Researcher: One tryptophan, on a strand of the target, stands out at this site, with valines, alanines and two neighbouring lysines close by. The target is the iron-sulfur cluster assembly protein CyaY from Myxococcota, a bacterial relative of frataxin. The binder is a nanobody, and both chains are numbered sequentially from their first residue.
Target sequence: MDESRYQALADTALRAIENLLADVDAEVVDPERAGDVLTLTFASGKKAVINTQRPTRQIWVAANARAWHFSYDEATSRWLDDKGQGIELVAQIVAIVKESAGVELRVS
Starting nanobody, the first template: QVQLVESGGGLVQPGGSLRLSCAASGFTFSSYDMSWVRQAPGEGFEWVSSIDKDGNIYDGDSAKGRFTTSRDDAKNTLYLQMSNLQPEDTGVYYCATSFRVEEVWMFRSWGQGTQVTVSS

The predicted pose of the binder on its target:
């Protein structure tokens, strides 16, 4: 995958996550984006970090002392984990937010 | 405009040593945590080691006992001294600006990488 296509797909993914959280009270989950890094801060002070990784062509997620690496699957147009477990990026973010803030995000 | 340029890679025999350098420009080097990350042919990326802005060193499993990470803030340079190299250490070595999320290292700006080849 060339760099410009990766950047477009990755930016689209981060914007989708931001939009998913747009109507959630910032005191419950506060998303802040700084370029290639999207940080979700929970009421507890804990964080989930979503970071684009140009050299790997991946999106990396770190939360609760765990990490996930997602690669774009051209066949399904989805960001899937690189361990073959079928974990999709947005679904993992929904799970993290539910675990960390007790909020169930709606994915259309 | 963060710029990171790795150098010092090359071909070595098993048991050999190399010293990698990463020249940094376009940012205040002394204010950033820095990391080494590598990729073997056909493999994913592996975190090698990190050094925070206070000089504390964090080693991944592949680095422990064999590799030493250091920084020279006056020269804006990150170093990796590698010893007792083995064929499984073959790969491209990247330096990156980094940050820590609990026990997980995350990376932002990357260099182009330098090739290390350990031939048996």
């Amino acid at each position: 995958m060339d760099e410009s296509r990766y950047q477009a797909l990755a930016d689209t993914a981060l914007r989708a996550i931001e939009n998913l959280l747009a109507d959630v009270d910032a005191e419950v989950v506060d998303p802040e984006r700084a370029g290639d890094v999207l940080t979700l801060t929970f009421a507890s002070g804990k964080k989930a970090v979503i970071n684009t990784q140009r050299p790997t062509r991946q999106i990396w997620v770190a939360a609760n002392a765990r990490a996930w690496h997602f690669s774009y699957d051209e066949a399904t147009s989805r960001w899937l984990d690189d361990k073959g477990q079928g974990i999709e990026l947005v679904a993992q973010i929904v799970a993290i937010v539910k675990e960390s803030a007790g909020v169930e995000l709606r994915v259309s | 405009q963060v710029q990171l340029v790795e150098s010092g890679g090359g071909l070595v025999q098993p048991g050999g040593s190399l010293r990698l350098s990463c020249a940094a420009s376009g940012f205040t080097f002394s204010s950033y945590d820095m990391s080494w990350v590598r990729q073997a042919p056909g493999e994913g990326f592996e975190w090698v080691s990190s050094i925070d802005k206070d000089g504390n060193i964090y080693d991944g499993d592949s680095a422990k006992g064999r590799f030493t990470t250091s920084r020279d803030d006056a020269k804006n340079t990150l170093y990796l001294q590698m010893s007792n190299l083995q064929p499984e250490d073959t790969g491209v070595y990247y330096c990156a600006t980094s940050f820590r999320v609990e026990e997980v290292w995350m990376f932002r700006s990357w260099g182009q990488g330098t090739q290390v080849t350990v031939s048996s």

Modeller: That tryptophan is Trp60. Every structure and every binding outcome discussed here is computed, not measured, so each one is a prediction. In the starting model, the binder's CDR3 loop does most of the work: its Met106 and Phe107 pack against the target's Trp60, while framework residues Phe45 and Trp110 reach the target's Pro55.

Researcher: Take a variant with three CDR3 substitutions, F99Y, V101Y and F107L. Would predicted binding to the target suffer?

Modeller: Yes, it would be expected to suffer. In the template, the binder's Phe99 packs on the target's Val37 and Val49, Val101 on Val49 and Ala62, and Phe107 on Trp60, with a backbone hydrogen bond to Gln53. The model finds no dependable placement for the replacements. Tyrosine is much larger than valine, so crowding at 101 is one possible reason, but the three changes can't be separated.

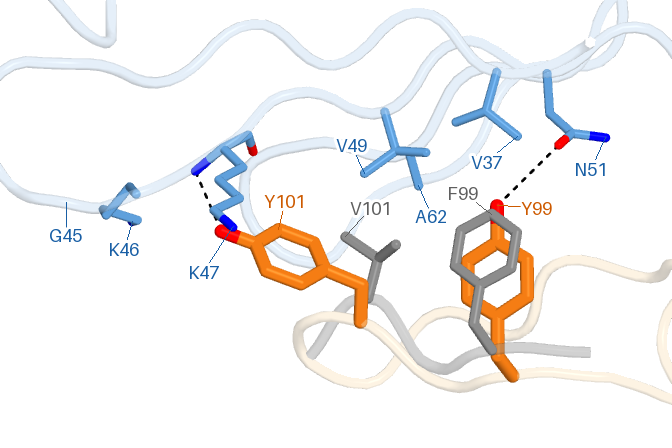
V101Y and F99Y near the target's Val37, Val49 and Ala62, with the old side chains in gray, the new ones in orange and the target's residues in blue. Throughout, dashed lines are the polar contacts of just the one model drawn; some don't hold up in repeat predictions, and the text doesn't count them.

Researcher: The template is unchanged, then. Next come F99W, E102N and R108M, all in CDR3. Is the modelled association less stable?

Modeller: Yes, much less stable, by prediction. The template's Glu102 packs on the target's Asn64 and its side chain hydrogen-bonds to the backbone of Ala65. Arg108 does likewise with the backbone of Ala34 and packs on Val37. None of the new residues gets a trustworthy position. Tryptophan is bulkier than phenylalanine and may fit poorly beside the target's valines, though blame can't be assigned within the trio.

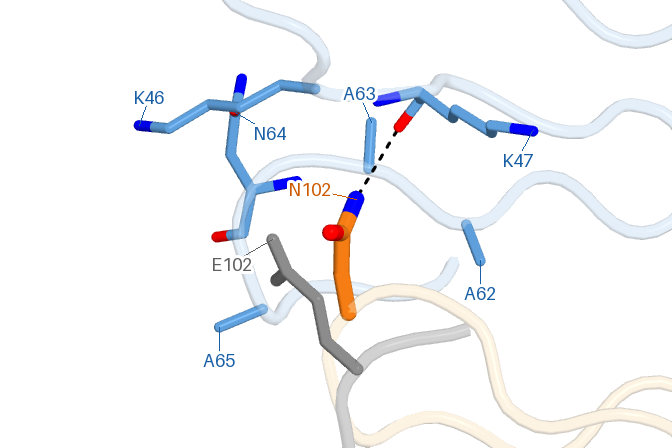
E102N beside the target's Lys46, Lys47, Asn64 and Ala65.

Researcher: Still on the starting template, what about E102D, V104T and R108S? Does that reduce the predicted affinity?

Modeller: Yes, affinity is predicted to decrease. Val104, also in CDR3, packs on the target's Ala62, Ala65 and Ala67 before the change. Afterwards, the contacts at all three positions are too uncertain to read. Aspartate keeps glutamate's charge but is shorter, so it may not reach as far. Threonine and serine could also contribute; this variant doesn't say.

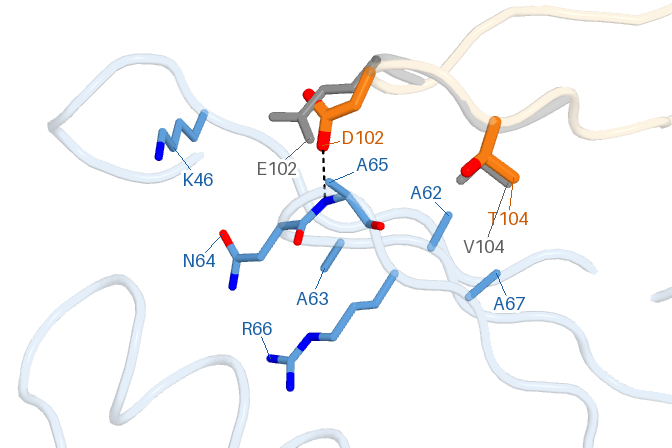
E102D and V104T near the target's Ala62, Asn64, Ala65 and Ala67.

Researcher: Keep the template and pair V101P with R108S. Would predicted binding suffer?

Modeller: No, it is expected to hold about steady, so the template stays. Pro101 still packs on the target's Val49 but no longer on Ala62, and Ser108 has no lasting target contact in place of arginine's. Elsewhere, the binder's Glu102 leaves Asn64 and Ala65 to pack on Lys47 and hydrogen-bond to its backbone, while Met106 adds packing on Val49. Those gains may offset the losses.

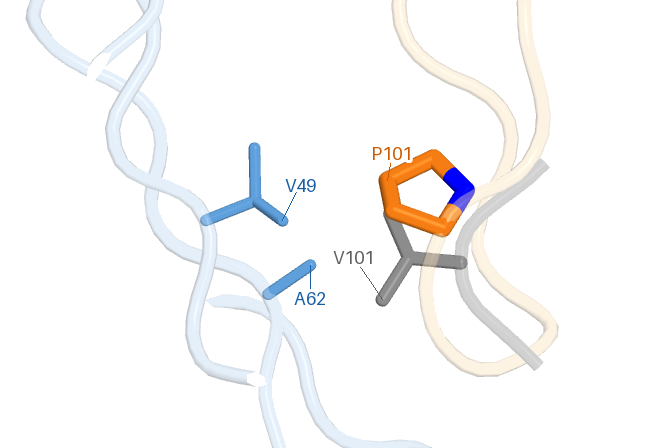
V101P beside the target's Val49 and Ala62.

Researcher: Now a single substitution at that arginine: R108P. Does it make the modelled association less stable?

Modeller: Yes, much less stable, according to the prediction. Arg108's hydrogen bond to the backbone of the target's Ala34 and its packing on Val37 are replaced by a proline with no reliable pose. Losing arginine's contacts is a weak explanation, since Ser108 loses them too in the previous variant at little predicted cost. Proline's rigid ring may simply suit this part of the loop badly.

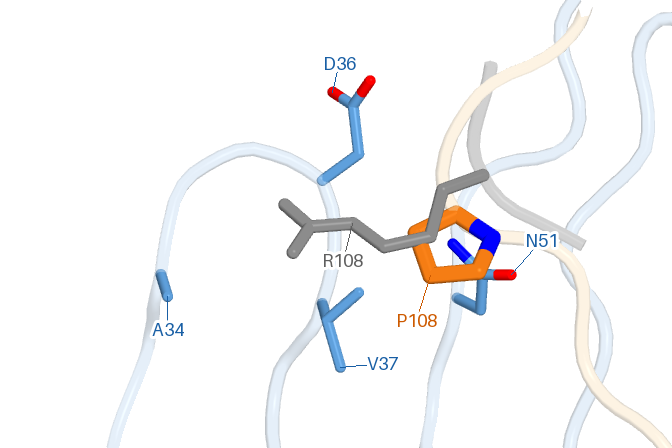
R108P near the target's Ala34, Asp36 and Val37.

Researcher: From the same template, F99S, E102Q and F107L together. Does the predicted affinity fall?

Modeller: Yes, and by a large margin in the prediction. The template's aromatic packing on the target's Val37 and Val49, glutamate's contacts at Asn64 and Ala65, and Phe107's at Trp60 and Gln53 give way to side chains the model can't place with confidence. Serine is small and polar, so it probably covers the valines poorly. Neither Gln102 nor Leu107 can be judged from this mixture.

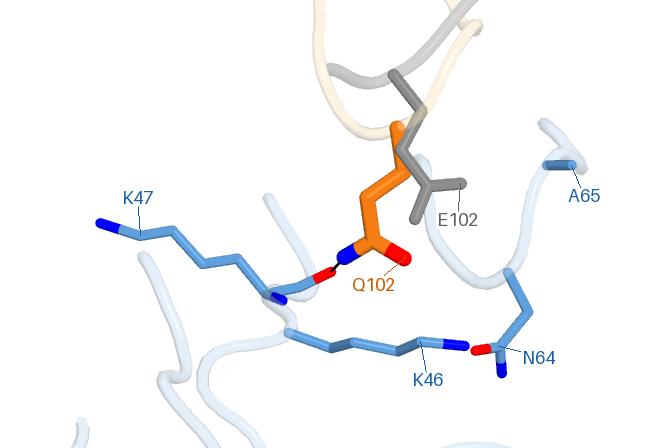
E102Q beside the target's Lys46, Lys47, Asn64 and Ala65.

Researcher: Next, V101A with F107W, which sets a tryptophan near the target's own. Would predicted binding suffer?

Modeller: Yes, it would be expected to suffer badly. The template's Val101 touches the target's Val49 and Ala62; its Phe107 packs on Trp60 and hydrogen-bonds to Gln53 through its backbone. The new contacts are unclear at both positions. Tryptophan may be too bulky here, but alanine changes at the same time, so that remains a guess.

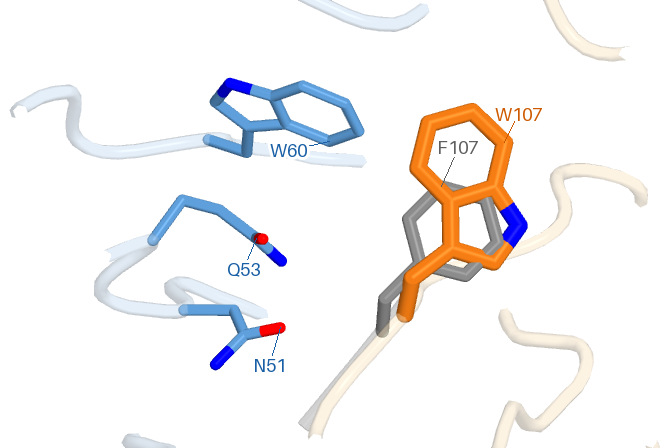
F107W facing the target's Asn51, Gln53 and Trp60.

Researcher: With the template unchanged, consider E102Y, V104F and M106S. Is the modelled association less stable?

Modeller: Yes, it is predicted to be less stable. Met106 in the template packs on the target's Asn51, Trp60 and Ala62, Val104 on three alanines, and Glu102 around Asn64 and Ala65. The model leaves all three replacements without a firm position. Serine is short and polar, so it likely offers Trp60 much less greasy surface than methionine, but the two added aromatics may matter as well.

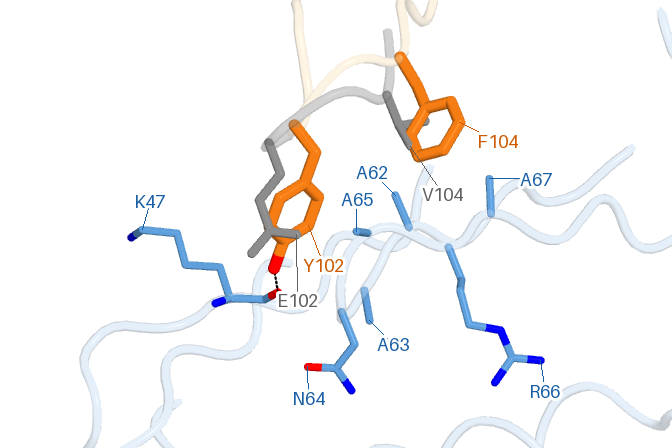
E102Y and V104F near the target's Lys47, Ala62, Asn64 and Ala65.

Researcher: What of F107V with R108S? Does it reduce the predicted affinity?

Modeller: No, affinity is predicted to increase, so both substitutions enter the template. Val107 still packs on the target's Trp60, and its backbone now hydrogen-bonds to Asn51 as well as Gln53. Ser108 makes only marginal contact with Gln53, in place of arginine's grip on Ala34 and Val37. The binder's Trp110 gains packing on Thr56 and Trp60; Phe45 moves from Pro55 to Trp60; Glu102 no longer packs on Asn64. The smaller valine may leave room for those framework aromatics.

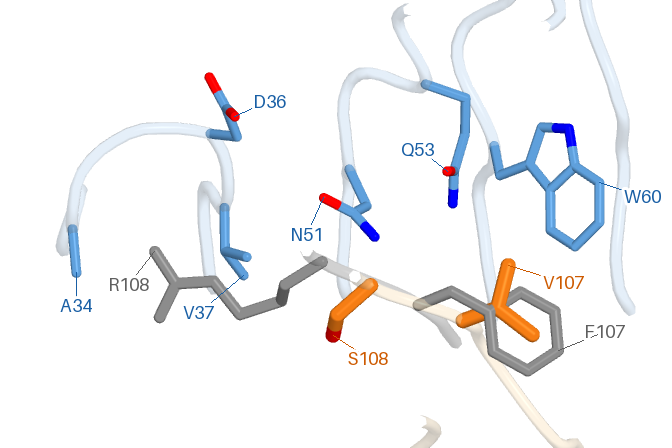
F107V and R108S near the target's Val37, Asn51, Gln53 and Trp60.

Researcher: On this new template, F99H alone. Would predicted binding suffer?

Modeller: Yes, it would be expected to suffer. Phe99 now packs only on the target's Val49, and His99 keeps no lasting contact there. Histidine is aromatic but more polar than phenylalanine, which probably makes it a poorer partner for a valine.

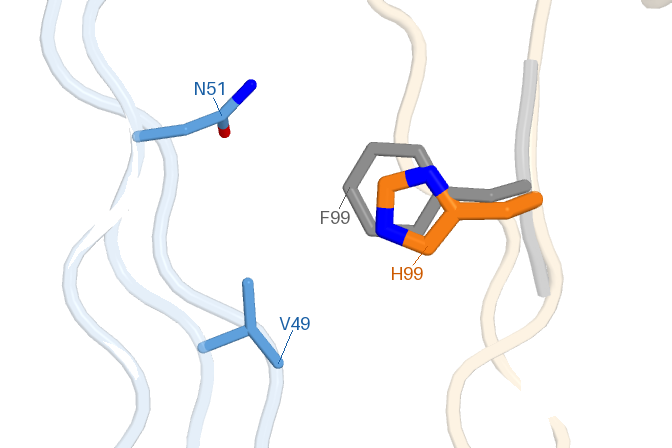
F99H beside the target's Val49 and Asn51.

Researcher: Next, a single substitution at the new valine: V107Y. Is the modelled association less stable?

Modeller: Yes, much less stable by prediction. Tyr107 still packs on the target's Trp60 and keeps the backbone hydrogen bond to Gln53, but not the one to Asn51. The binder's Trp110 loses Thr56 and Trp60, and Val104 loses Arg66, while Phe45 regains Pro55 and Met106 gains Asn51. The larger tyrosine may disturb its neighbours' packing.

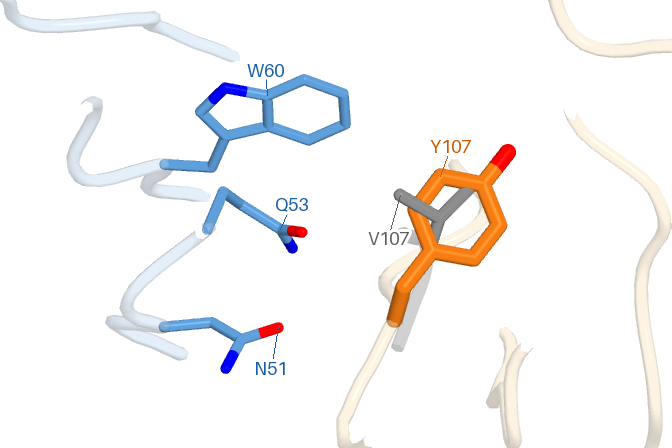
V107Y facing the target's Asn51, Gln53 and Trp60.

Researcher: So Val107 stays. How about F99L, V101I and E102D: does the predicted affinity drop?

Modeller: Yes, it is predicted to drop sharply. The template has Phe99 on the target's Val49, Val101 on Val49 and Ala62, and Glu102 in only light contact with Lys46, Lys47, Asn64 and Ala65. No convincing arrangement emerges for the new trio. Leucine is greasy but lacks an aromatic ring, which may count at 99, though the other two changes could be just as responsible.

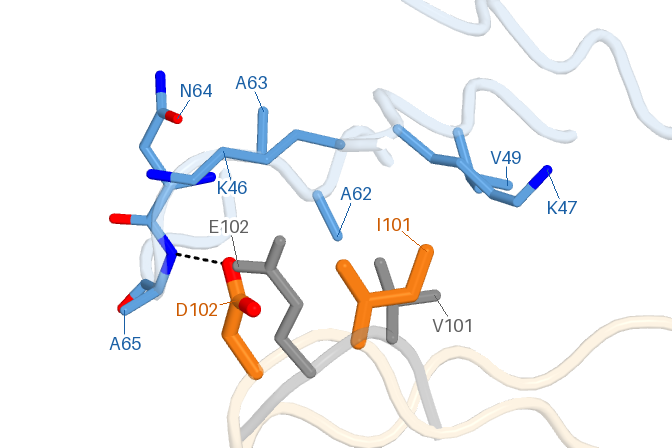
E102D and V101I near the target's Lys46, Lys47, Val49 and Ala62.

Researcher: Then V104I together with V107Y, on the same template. Would predicted binding suffer?

Modeller: Yes, it would be expected to suffer. Ile104 keeps packing on the target's Ala62, Ala65 and Arg66 and adds Ala67. Tyr107 retains Trp60 and both backbone hydrogen bonds, to Asn51 and Gln53. The visible losses are elsewhere: the binder's Met106 leaves Val61, and Trp110 leaves Thr56. These modest shifts don't fully explain the result.

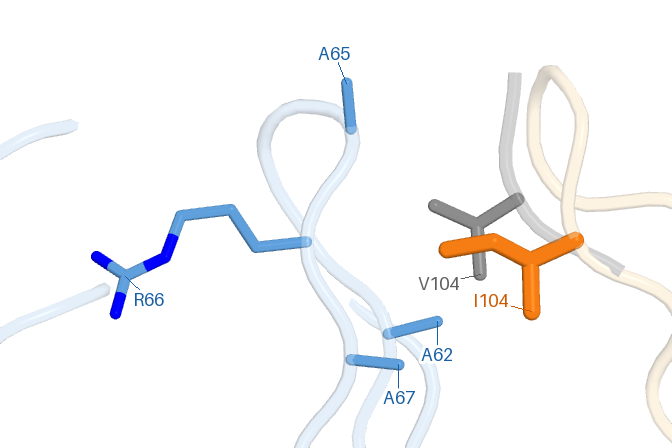
V104I near the target's Ala62, Ala65, Arg66 and Ala67.

Researcher: Now M106I by itself, one greasy residue for another. Is the modelled association less stable?

Modeller: Yes, far less stable in the prediction. Met106 packs on the target's Trp60, Val61 and Ala62, whereas the model can't settle where Ile106 goes. Isoleucine is just as nonpolar but shorter, so reach may matter here as well as greasiness.

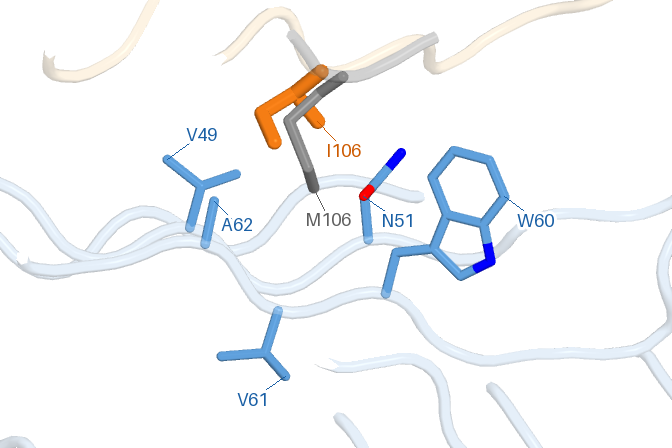
M106I near the target's Val49, Trp60, Val61 and Ala62.

Researcher: F99I, E102S and V107F come next, the last of these restoring the original phenylalanine. Does the predicted affinity decrease?

Modeller: Yes, it is predicted to decrease greatly. Before the change, Phe99 packs on the target's Val49, Glu102 lightly touches the Lys46 and Lys47 region, and Val107 holds Asn51, Gln53 and Trp60. Afterwards, none of the three positions can be read reliably. Serine is much shorter than glutamate and may fall short of the target, but the combination hides each share.

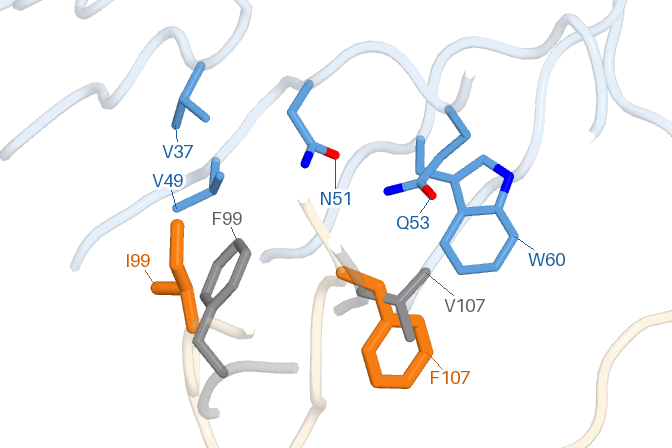
V107F and F99I near the target's Val49, Asn51, Gln53 and Trp60.

Researcher: What about K53S in CDR2 with F99Y and V104T in CDR3? Would predicted binding suffer?

Modeller: No, binding is expected to improve greatly, and all three substitutions join the template. Tyr99 keeps the packing on the target's Val49 and adds a hydrogen bond to Asn51. Thr104 keeps Ala62 but gives up Ala65 and Arg66. Residue 53 has no lasting target contact before or after. The binder's Met106 gains Asn51 and loses Ala62. Tyrosine offers both a ring and a polar group, which may help, but the gain belongs to the set.

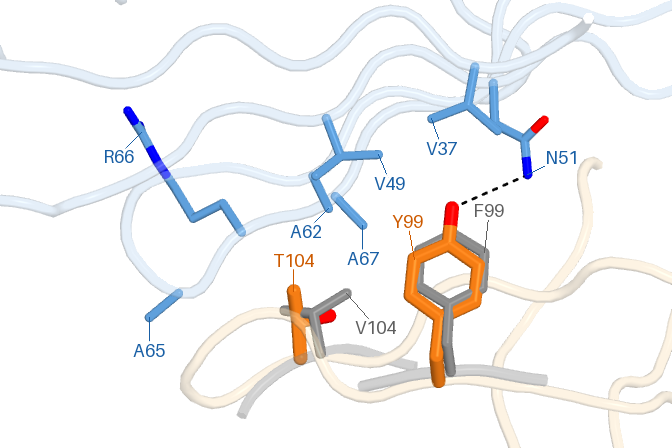
V104T and F99Y near the target's Val49, Asn51, Ala62 and Ala65.

Researcher: From that template, E102Q alone. Is the modelled association less stable?

Modeller: No, it is predicted to be more stable, and Gln102 is carried forward. Glutamate's light contacts become packing on the target's Lys46 and Lys47, plus a side-chain hydrogen bond to the backbone of Lys47. Glutamine is about as long as glutamate but uncharged. Its length and polarity seem to suit this spot, even without a negative charge beside the lysines.

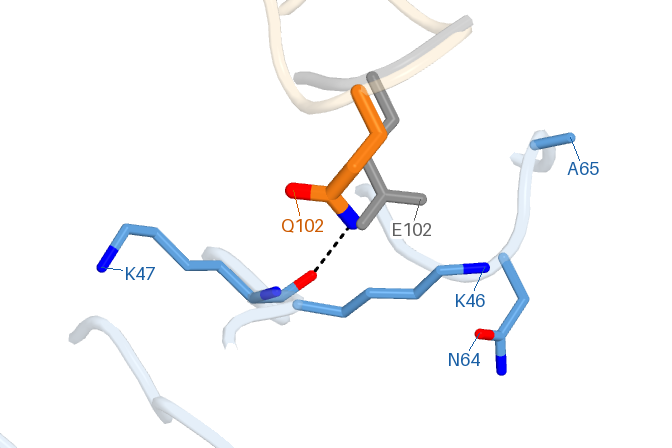
E102Q beside the target's Lys46, Lys47, Asn64 and Ala65.

Researcher: And Y99R with E103S? Does that reduce the predicted affinity?

Modeller: Yes, the predicted affinity falls steeply, and the template stands. Tyr99 packs on the target's Val49 and hydrogen-bonds to Asn51, while Glu103 packs on Ala65. Neither replacement has a pose worth trusting. Arginine brings a charge and no aromatic ring to a valine surface, a likely mismatch, though Ser103 may share the blame.

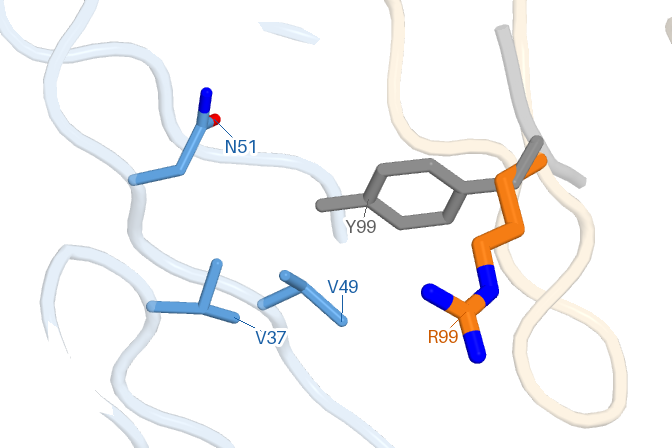
Y99R near the target's Val37, Val49 and Asn51.

Researcher: Which design stands as the overall best, and what does it carry?

Modeller: It is the template with Gln102. Relative to the start it carries K53S, F99Y, E102Q, V104T, F107V and R108S, and it is predicted to bind far better, through an interface modelled with confidence.
Final design: QVQLVESGGGLVQPGGSLRLSCAASGFTFSSYDMSWVRQAPGEGFEWVSSIDSDGNIYDGDSAKGRFTTSRDDAKNTLYLQMSNLQPEDTGVYYCATSYRVQETWMVSSWGQGTQVTVSS

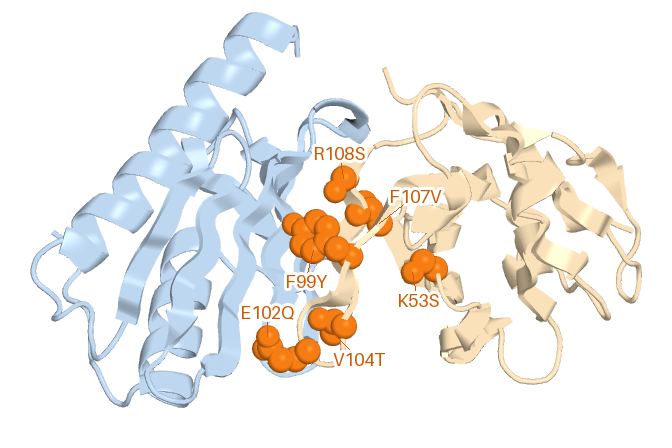
The whole final complex, with the target in pale blue, the binder in pale orange and the side chains that differ from the start as orange spheres.

Researcher: What does this target want from a binder?

Modeller: The predictions favor a compact, mostly nonpolar CDR3 around the target's Trp60. Position 107 favors valine: tyrosine alone is much worse, and other large residues appear only in losing combinations. Position 106 favors methionine's length, since isoleucine alone fails badly. Position 99 favors an aromatic ring with some polarity next to Val49 and Asn51; histidine alone is worse, and tyrosine succeeds in one combination but not another.

Near Lys46 and Lys47, position 102 favors a long, neutral, polar side chain. Glutamine helps alone, though not in an earlier mixture, and shorter residues appear only in losing sets. Valine at 101 is the safe choice, with proline roughly neutral in its one pairing. Threonine at 104 has a mixed record. Serine is tolerated at 108, but proline there is best avoided.

Researcher: And the framework?

Modeller: Phe45 and Trp110 are never varied, so their worth is untested. Still, in the final model both pack on the target's Thr56 and Trp60, and Phe45's backbone hydrogen-bonds to His69, Asp82 and Lys83. Keeping those aromatics, and avoiding CDR3 bulk that might displace them, is what the predictions favor.